# Substitutions in an antibody Fv against Cx9C motif-containing protein 4

The starting design was an antibody Fv modelled against a mostly helical surface of mitochondrial Cx9C motif-containing protein 4 from saccharomyceta.

Target sequence: MGLQDDLRTNPPCHPRACAIQDCLTKNNYNEAKCDKLIDALYECCQAFYEKNGEQAKTVSCPKPDLLRLKIKQRKEGQ

Starting design: VH: QVQLVQSGAEVKKPGSSVKVSCKASGYTLNNNLISWVRQAPGQGLEYLGYIIPALGSANYNEKFKGRVTITADKSTSTAYMELSSLRSEDTAVYYCARDNVRSLTPYAMDVWGQGTMVTVSS VL: DVVMTQSPLSLPVTLGQPASISCRSSQSILDSFGIWRLNWFQQRPGQSPRRLIYKASNRSSGVPDRFSGSGSGTDFTLKISRVEAEDVGVYYCMQDTDDADTFGQGTKLEIK

Modelled complex:
């Protein structure tokens, strides 16, 4: 339901990016209030590159190297 | 406070190489990309590429791929840009700039180095 | 590449008067989160660029409130409500979406 459906959207992972946009709009663009949704997007992005290879692209996700950095930063911040 | 301090001016002959350093202080490289931008005399700004120092991963503007190499040394908090096969049109001020990439959408080039003049003349 | 086009390229202004600089992108620079990826930089004579505006309308720390950014889609504007002598320099817009960052050509602001 959740992850597999979100991998098959056009663009892939788009619903999770939209959820973040809605959260930012509702919270005066305070990203800290949207942390769980950001983590959910990065989970989808990891699965996207794992399934399709690192040459694949979706506008919803950072490039693979940037994604790794962002995940590393979030783990260190916790 | 966060600062980027670059190496001094260089005069080079055509066909040689130059390596410019960019030392970060007041902040770790773990949370940054370091971008490189140049500006020929009287001209605008031209993007060269970036490095993710925490990963050692670099990305280049296609125009310069093959001539530019961007590296970093985390132990000294220093990034380097090397441009090879220099030509007179490579005469420019070379800047490093920090992208703060902690947020969902990066803050592009929020800190700049002082610039390094590279003059290529025969 | 996303092409950024500024106008005017030269902007003589009388001290105390407003100034307006336009920047147009060759395609939308809206990201997946609804954020306009448009930046404005100021380069005073002999100095490094400094960022004035990020995400189209947010002033960077220490930037006077006489500077404001606006726009959407492909059309963006930097306004200076009242030009001061220290505002002399070249102003660049820049987009930072996915690929290489790209700059406008620059707008040289001079006091006439």
């Amino acid at each position: 339901m959740g992850l597999q459906d979100d991998l098959r959207t056009n663009p892939p992972c788009h619903p999770r990016a939209c959820a973040i946009q809605d959260c930012l709009t509702k919270n005066n663009y305070n990203e800290a209030k949207c942390d769980k949704l950001i983590d959910a997007l990065y989970e989808c992005c990891q699965a996207f590159y794992e399934k399709n290879g690192e040459q694949a692209k979706t506008v919803s996700c950072p490039k693979p190297d940037l994604l790794r950095l962002k995940i590393k930063q979030r783990k260190e911040g916790q | 406070q966060v600062q980027l301090v670059q190496s001094g001016a260089e005069v080079k002959k055509p066909g040689s190489s130059v390596k410019v350093s960019c030392k970060a202080s007041g902040y770790t490289l773990n949370n940054n990309l370091i971008s490189w931008v140049r500006q020929a005399p009287g001209q605008g700004l031209e993007y060269l590429g970036y490095i993710i120092p925490a990963l050692g991963s670099a990305n280049y503007n296609e125009k310069f791929k093959g001539r530019v190499t961007i590296t970093a040394d985390k132990s000294t908090s220093t990034a380097y840009m090397e441009l090879s096969s220099l030509r007179s049109e490579d005469t420019a001020v070379y800047y490093c700039a920090r992208d703060n990439v902690r947020s969902l959408t990066p803050y592009a080039m929020d800190v700049w180095g002082q610039g390094t003049m590279v003059t290529v003349s025969s | 590449d996303v092409v950024m086009t500024q106008s005017p390229l030269s902007l003589p202004v009388t001290l105390g008067q407003p100034a307006s600089i336009s920047c147009r992108s060759s395609q939308s620079i809206l990201d997946s989160f609804g954020i306009w990826r448009l930046n404005w930089f100021q380069q005073r004579p002999g100095q490094s660029p400094r960022r004035l505006i990020y995400k189209a309308s947010n002033r960077s720390s220490g930037v006077p409130d006489r500077f404001s950014g606006s726009g959407s889609g492909t059309d963006f504007t930097l306004k200076i409500s009242r030009v001061e002598a220290e505002d002399v320099g070249v102003y660049y817009c820049m987009q930072d979406t996915d690929d290489a960052d790209t700059f406008g050509q620059g707008t040289k602001l001079e006091i006439k």

Every structure and binding change here was predicted by computation, and none was measured. Numbering runs sequentially along each chain, and residues without a heavy-chain or light-chain label belong to the target.

In CDR-H2, heavy-chain I52, L55 and S57 gathered around target D65. In CDR-H3, heavy-chain V101 and S103 made backbone hydrogen bonds to K70, while heavy-chain L104 lay against E31 and I38. In CDR-L1, light-chain F33 covered A17, I20 and L41, and light-chain I35 met Y29. Each variant was built from and compared with the incumbent, the best design so far.

## Light-chain F33M

Light-chain F33M ranked lower than the starting design. Methionine kept A17 and I20 but lost L41, and light-chain I35 left Y29. New contacts with D65 and S60 elsewhere did not compensate, suggesting that the rigid ring fitted this hydrophobic patch better.

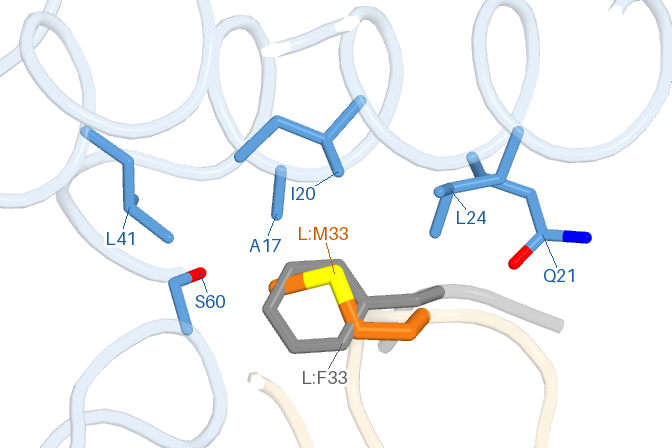
Light-chain F33M, with the old side chain gray, the new one orange, and target residues including A17, I20 and L41 blue. In every panel, a dashed line is a polar contact in that particular model; the discussion ignores those that don't recur across predictions.

## Heavy-chain V101L

Predicted affinity was lower with heavy-chain V101L. Both residues touched L69 and made the backbone hydrogen bond to K70, so the contacts did not explain the loss.

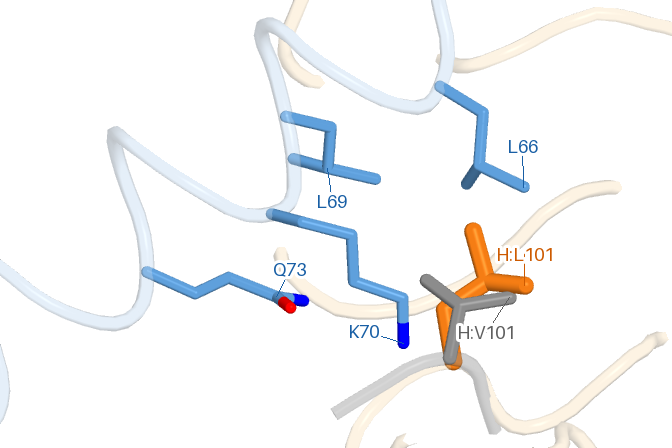
Heavy-chain V101L beside target L66, L69, K70 and Q73.

## Heavy-chain L55K and V101Y, light-chain D99Q

Combining heavy-chain L55K and V101Y with light-chain D99Q had a strongly negative predicted effect. The original residues had met D65, L69 and, marginally, K63, respectively, but the variant could not be placed reliably. Added charge or bulk may have disrupted packing, though no single substitution could be blamed.

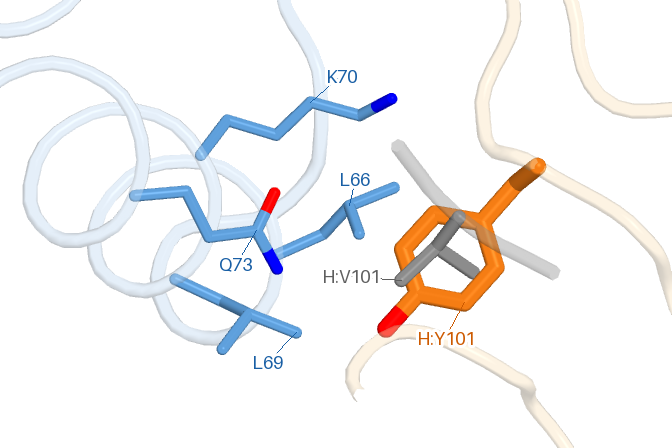
Heavy-chain V101Y with target L66, L69, K70 and Q73.

## Heavy-chain N59S

Heavy-chain N59S ranked about level with the incumbent and was not kept. Asparagine and serine each only grazed K63, consistent with a peripheral position.

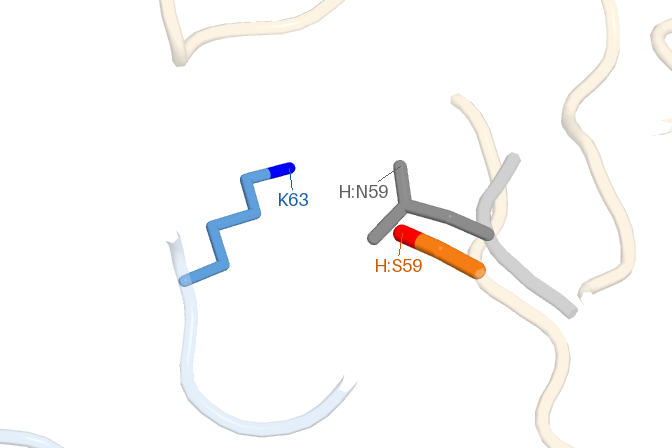
Heavy-chain N59S near target K63.

## Heavy-chain N31I, A54L and S103D

The variant carrying heavy-chain N31I, A54L and S103D came out behind in the prediction. Isoleucine gained a backbone hydrogen bond to Q73, leucine reached K72, and light-chain K55 formed a salt bridge with E31. Aspartate kept the backbone bond to K70 but brought negative charge near E31. That repulsion may have outweighed the gains, although it was not tested alone.

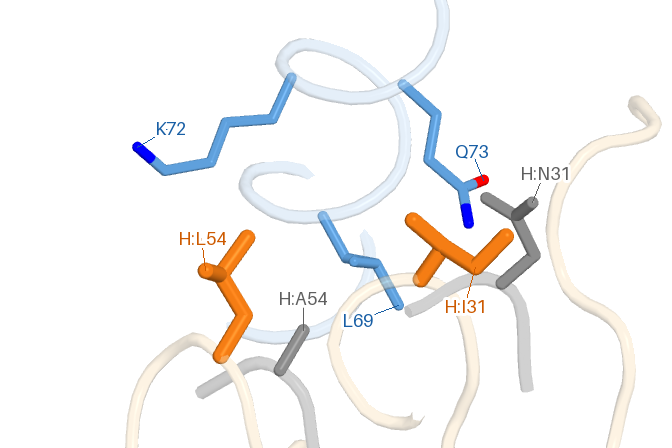
Heavy-chain N31I and A54L with target L69, K72 and Q73.

## Light-chain G34Y

The predicted effect of light-chain G34Y was roughly neutral, and the incumbent stayed. Tyrosine rested against Q21, which glycine had hardly reached, and contacts formed elsewhere with D65 and S60. However, CDR-L1 lost L41 and Y29, and heavy-chain S57 lost its hydrogen bond to D65, apparently an even trade.

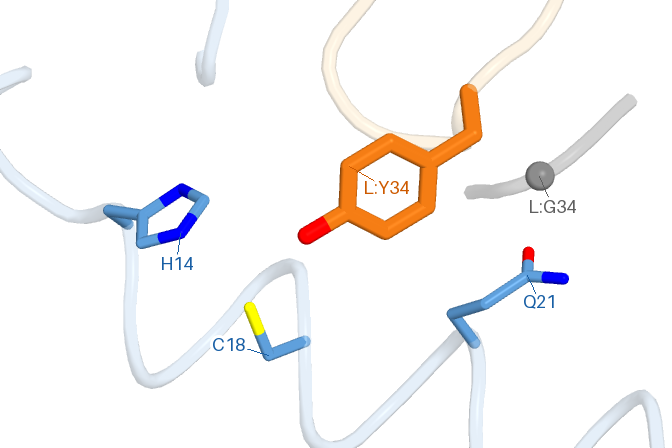
Light-chain G34Y near target H14, C18 and Q21.

## Heavy-chain L104F

Heavy-chain L104F was predicted to stabilize the complex, and this variant became the incumbent. Phenylalanine preserved leucine's contacts with E31 and I38, including the backbone hydrogen bond to E31, and added I20, L41 and Y42. The larger ring probably filled a hydrophobic pocket between helices that leucine had only partly occupied.

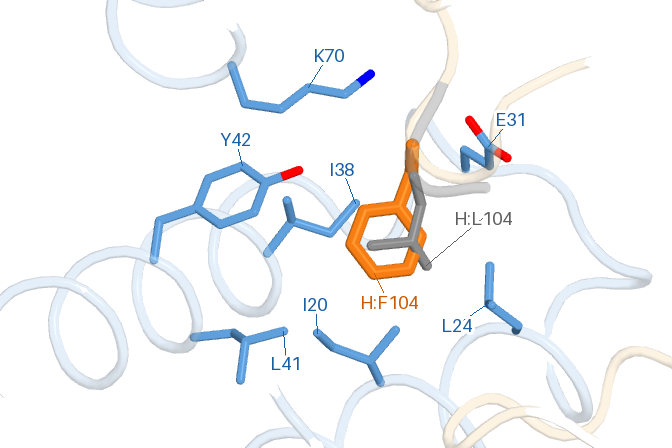
Heavy-chain L104F among target residues including I20, E31, I38, L41 and Y42.

## Light-chain S32F

Light-chain S32F ranked lower than the new incumbent. Serine's hydrogen bond to the V59 backbone gave way to ring contacts with H14, A17, C18 and V59, while light-chain D99 lost a salt bridge to K57. The bulky ring may have displaced neighbouring interactions despite touching more of the target.

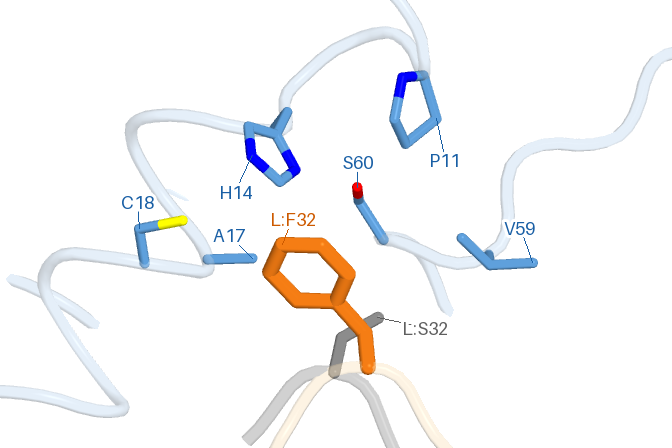
Light-chain S32F beside target H14, A17, C18 and V59.

## Heavy-chain N100S

With heavy-chain N100S, predicted affinity was far lower. Neither residue engaged the target consistently, so direct contacts offered no explanation. Asparagine may have supported the shape of CDR-H3 from within.

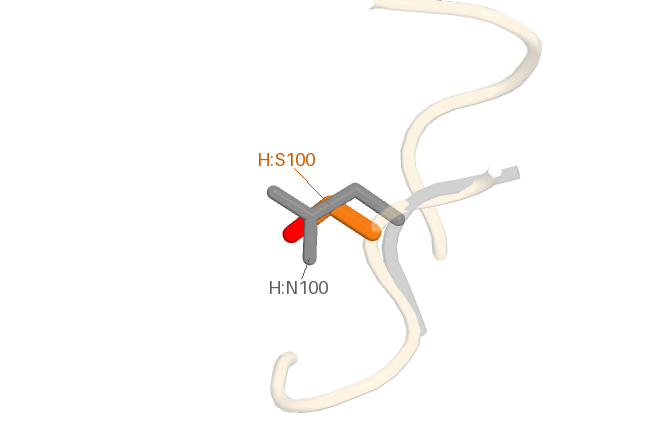
Heavy-chain N100S, with no target residue close enough to draw.

## Heavy-chain T105K

Heavy-chain T105K was predicted to destabilize the complex. In the incumbent, threonine hydrogen-bonded to E31, whereas lysine found no lasting partner despite its complementary charge. Heavy-chain F104 also lost L41 and Y42, suggesting that threonine helped seat the neighbouring ring.

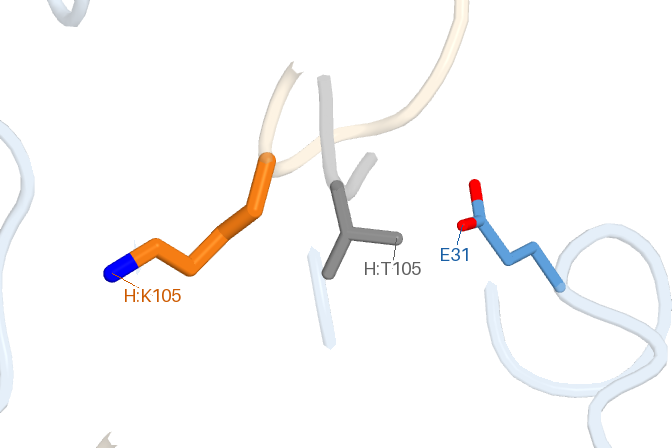
Heavy-chain T105K near target E31.

## Light-chain S32A

Light-chain S32A came out ahead in the prediction and was carried forward with heavy-chain F104. Alanine gave up the hydrogen bond to V59 and only brushed A17, Q21, V59 and S60, so no new interaction accounted for the gain. Given the phenylalanine result, this site may have favored a small residue, with serine's bond failing to repay the cost of shedding water.

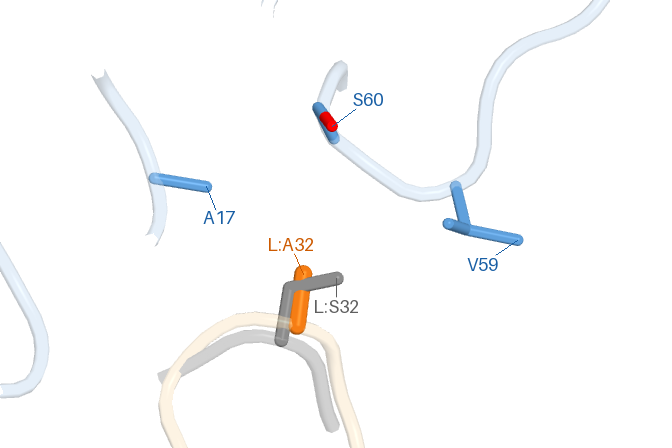
Light-chain S32A beside target A17, V59 and S60.

## Heavy-chain N31D and V101A, light-chain T97D

Together, heavy-chain N31D and V101A and light-chain T97D left predicted affinity about unchanged and were not adopted. Heavy-chain D31 made a backbone hydrogen bond to Q73 in place of asparagine's bond, but sat near like-charged E76. Alanine kept the bond to K70 and lost L66, valine's packing partner in this incumbent. Light-chain position 97 made no persistent contact either way. Opposing effects may have cancelled.

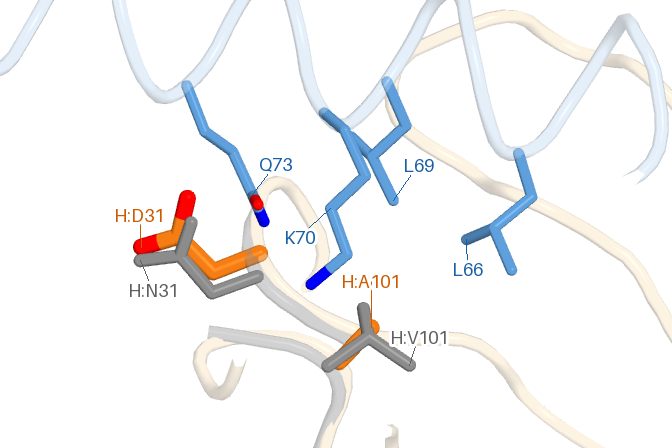
Heavy-chain V101A and N31D with target L66, L69, K70 and Q73.

## Heavy-chain I52R and S103E, light-chain D98Y

Heavy-chain I52R and S103E with light-chain D98Y ranked far lower. Isoleucine had lain against D65 and L69, and serine had made a backbone bond to K70, but no dependable binding arrangement emerged for the variant. Crowding by arginine or repulsion between glutamate and E31 was plausible, though neither was isolated.

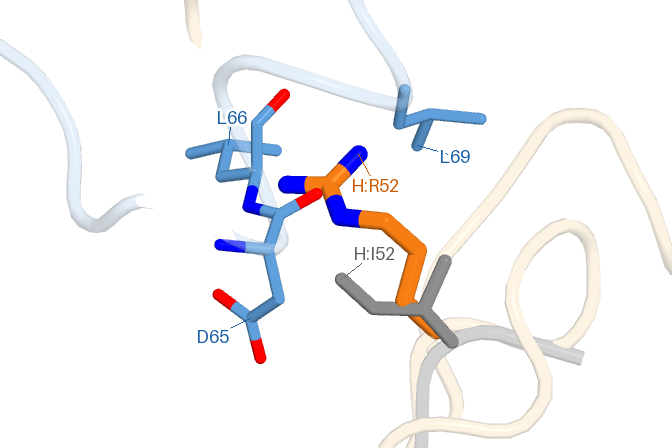
Heavy-chain I52R, laid onto the earlier design's pose, with target D65, L66 and L69.

## Heavy-chain N31D and L55F, light-chain D98Q

The predicted effect of heavy-chain N31D and L55F with light-chain D98Q was positive, and all three entered the incumbent. Phenylalanine extended leucine's contacts with R68 and L69 to K72, plausibly lying along the aliphatic stems of the basic side chains. Glutamine hydrogen-bonded to the backbones of V59 and C61, where aspartate had made no stable contact.

Heavy-chain D31 again bonded to Q73 close to E76, and heavy-chain Y50 lost a hydrogen bond to D65. The ring and the glutamine were both reasonable contributors, but the credit could not be divided.

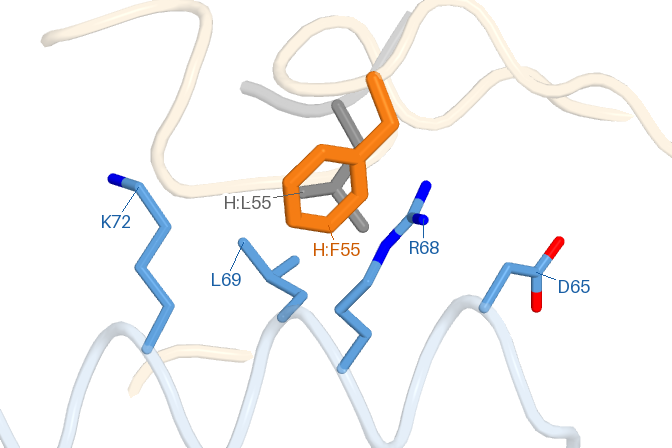
Heavy-chain L55F beside target D65, R68, L69 and K72.

## Heavy-chain V101A

On its own, heavy-chain V101A came out behind in the prediction. The backbone bond to K70 survived, but contact with L66 disappeared. Since leucine had also ranked lower, valine's intermediate size or branched shape seemed to suit this site.

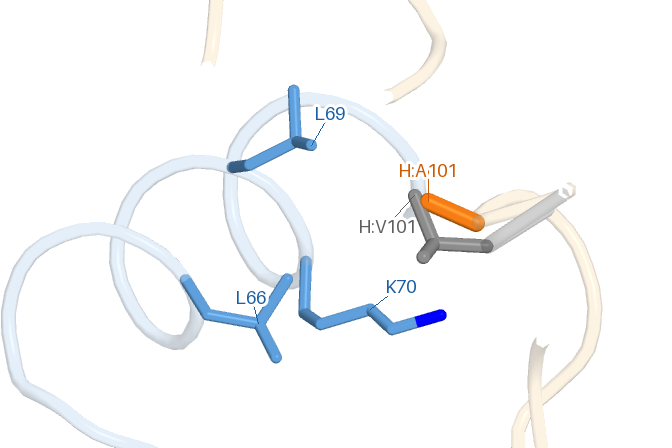
Heavy-chain V101A with target L66, L69 and K70.

## Heavy-chain A54S

Heavy-chain A54S made little difference to the prediction and was set aside. Both residues only skimmed L69, and the added hydroxyl found no target partner.

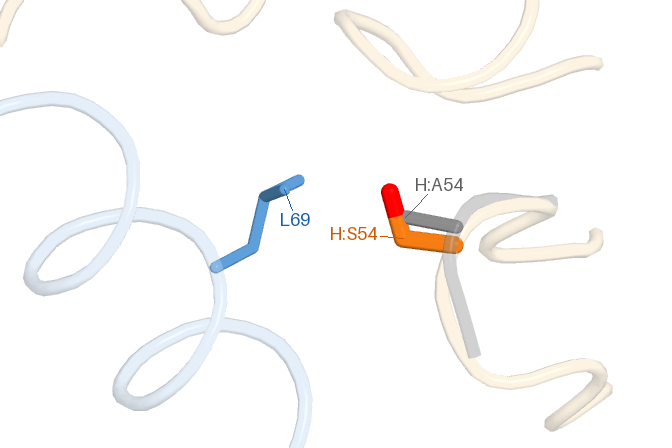
Heavy-chain A54S near target L69.

## Heavy-chain R102T

Heavy-chain R102T ranked about even with the incumbent, which was retained. Arginine and threonine each made only glancing contact with Q73, suggesting that the positive charge contributed little.

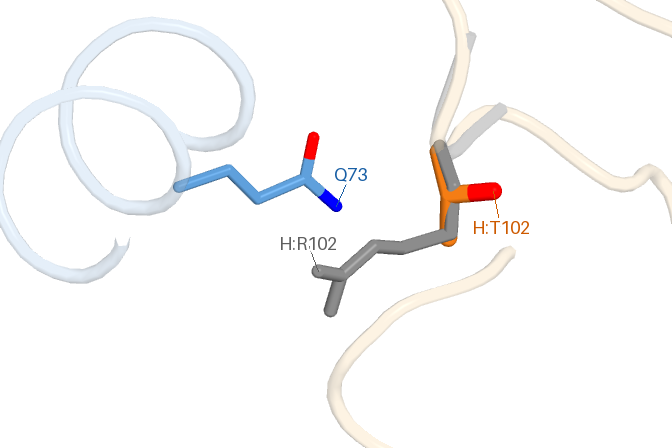
Heavy-chain R102T near target Q73.

## Heavy-chain F55L, R102N and T105V

Predicted affinity was lower with heavy-chain F55L, R102N and T105V. Leucine lost K72, asparagine stayed at the margin, and valine, shaped like threonine but lacking its hydroxyl, lost the hydrogen bonds to E31. Heavy-chain Y50 regained its bond to D65 without rescuing the variant. Either loss, or both, could have been responsible.

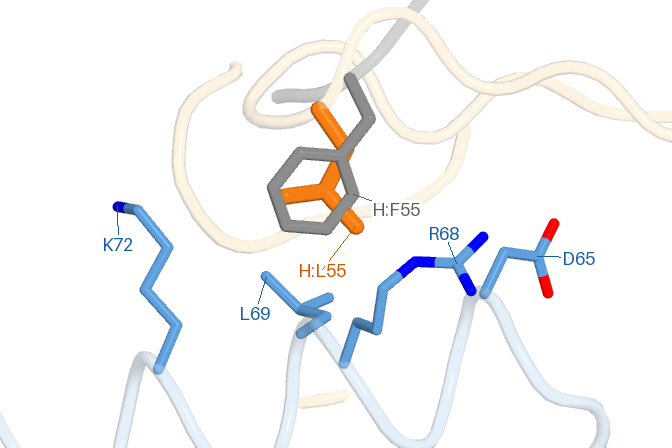
Heavy-chain F55L beside target D65, R68, L69 and K72.

## The resulting design

The best design carried heavy-chain N31D, L55F and L104F with light-chain S32A and D98Q. It ranked far higher than the start, and its interface was predicted with confidence.

Final design: VH: QVQLVQSGAEVKKPGSSVKVSCKASGYTLNDNLISWVRQAPGQGLEYLGYIIPAFGSANYNEKFKGRVTITADKSTSTAYMELSSLRSEDTAVYYCARDNVRSFTPYAMDVWGQGTMVTVSS VL: DVVMTQSPLSLPVTLGQPASISCRSSQSILDAFGIWRLNWFQQRPGQSPRRLIYKASNRSSGVPDRFSGSGSGTDFTLKISRVEAEDVGVYYCMQDTQDADTFGQGTKLEIK

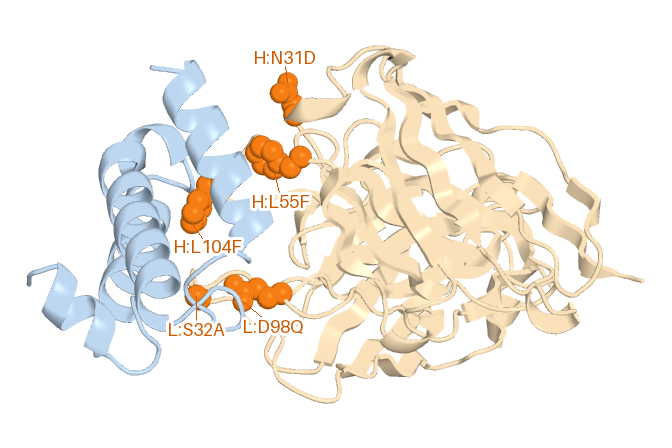
The whole final complex, with the target pale blue, the binder pale orange, and side chains differing from the start as orange spheres.

The predictions favored aromatic rings at heavy-chain 104 and light-chain 33, sharing the hydrophobic surface around I20 and L41. In CDR-H3 they also favored heavy-chain V101 against the helix bearing L66 and K70, heavy-chain T105 bonded to E31, and heavy-chain N100 despite its lack of lasting contact. Light-chain 32 did best as a small, nonpolar alanine. Heavy-chain F55 along R68, L69 and K72, light-chain Q98 at the loop backbone, and heavy-chain D31 were favored only as a group.

The predictions argued against bulk at light-chain 32, resizing heavy-chain V101, and giving up the hydrogen bonds to E31. More tentatively, since the evidence came from combined substitutions, they disfavored acidic residues at heavy-chain 103, near E31, and basic residues in place of the hydrophobic ones at heavy-chain 52 and 55.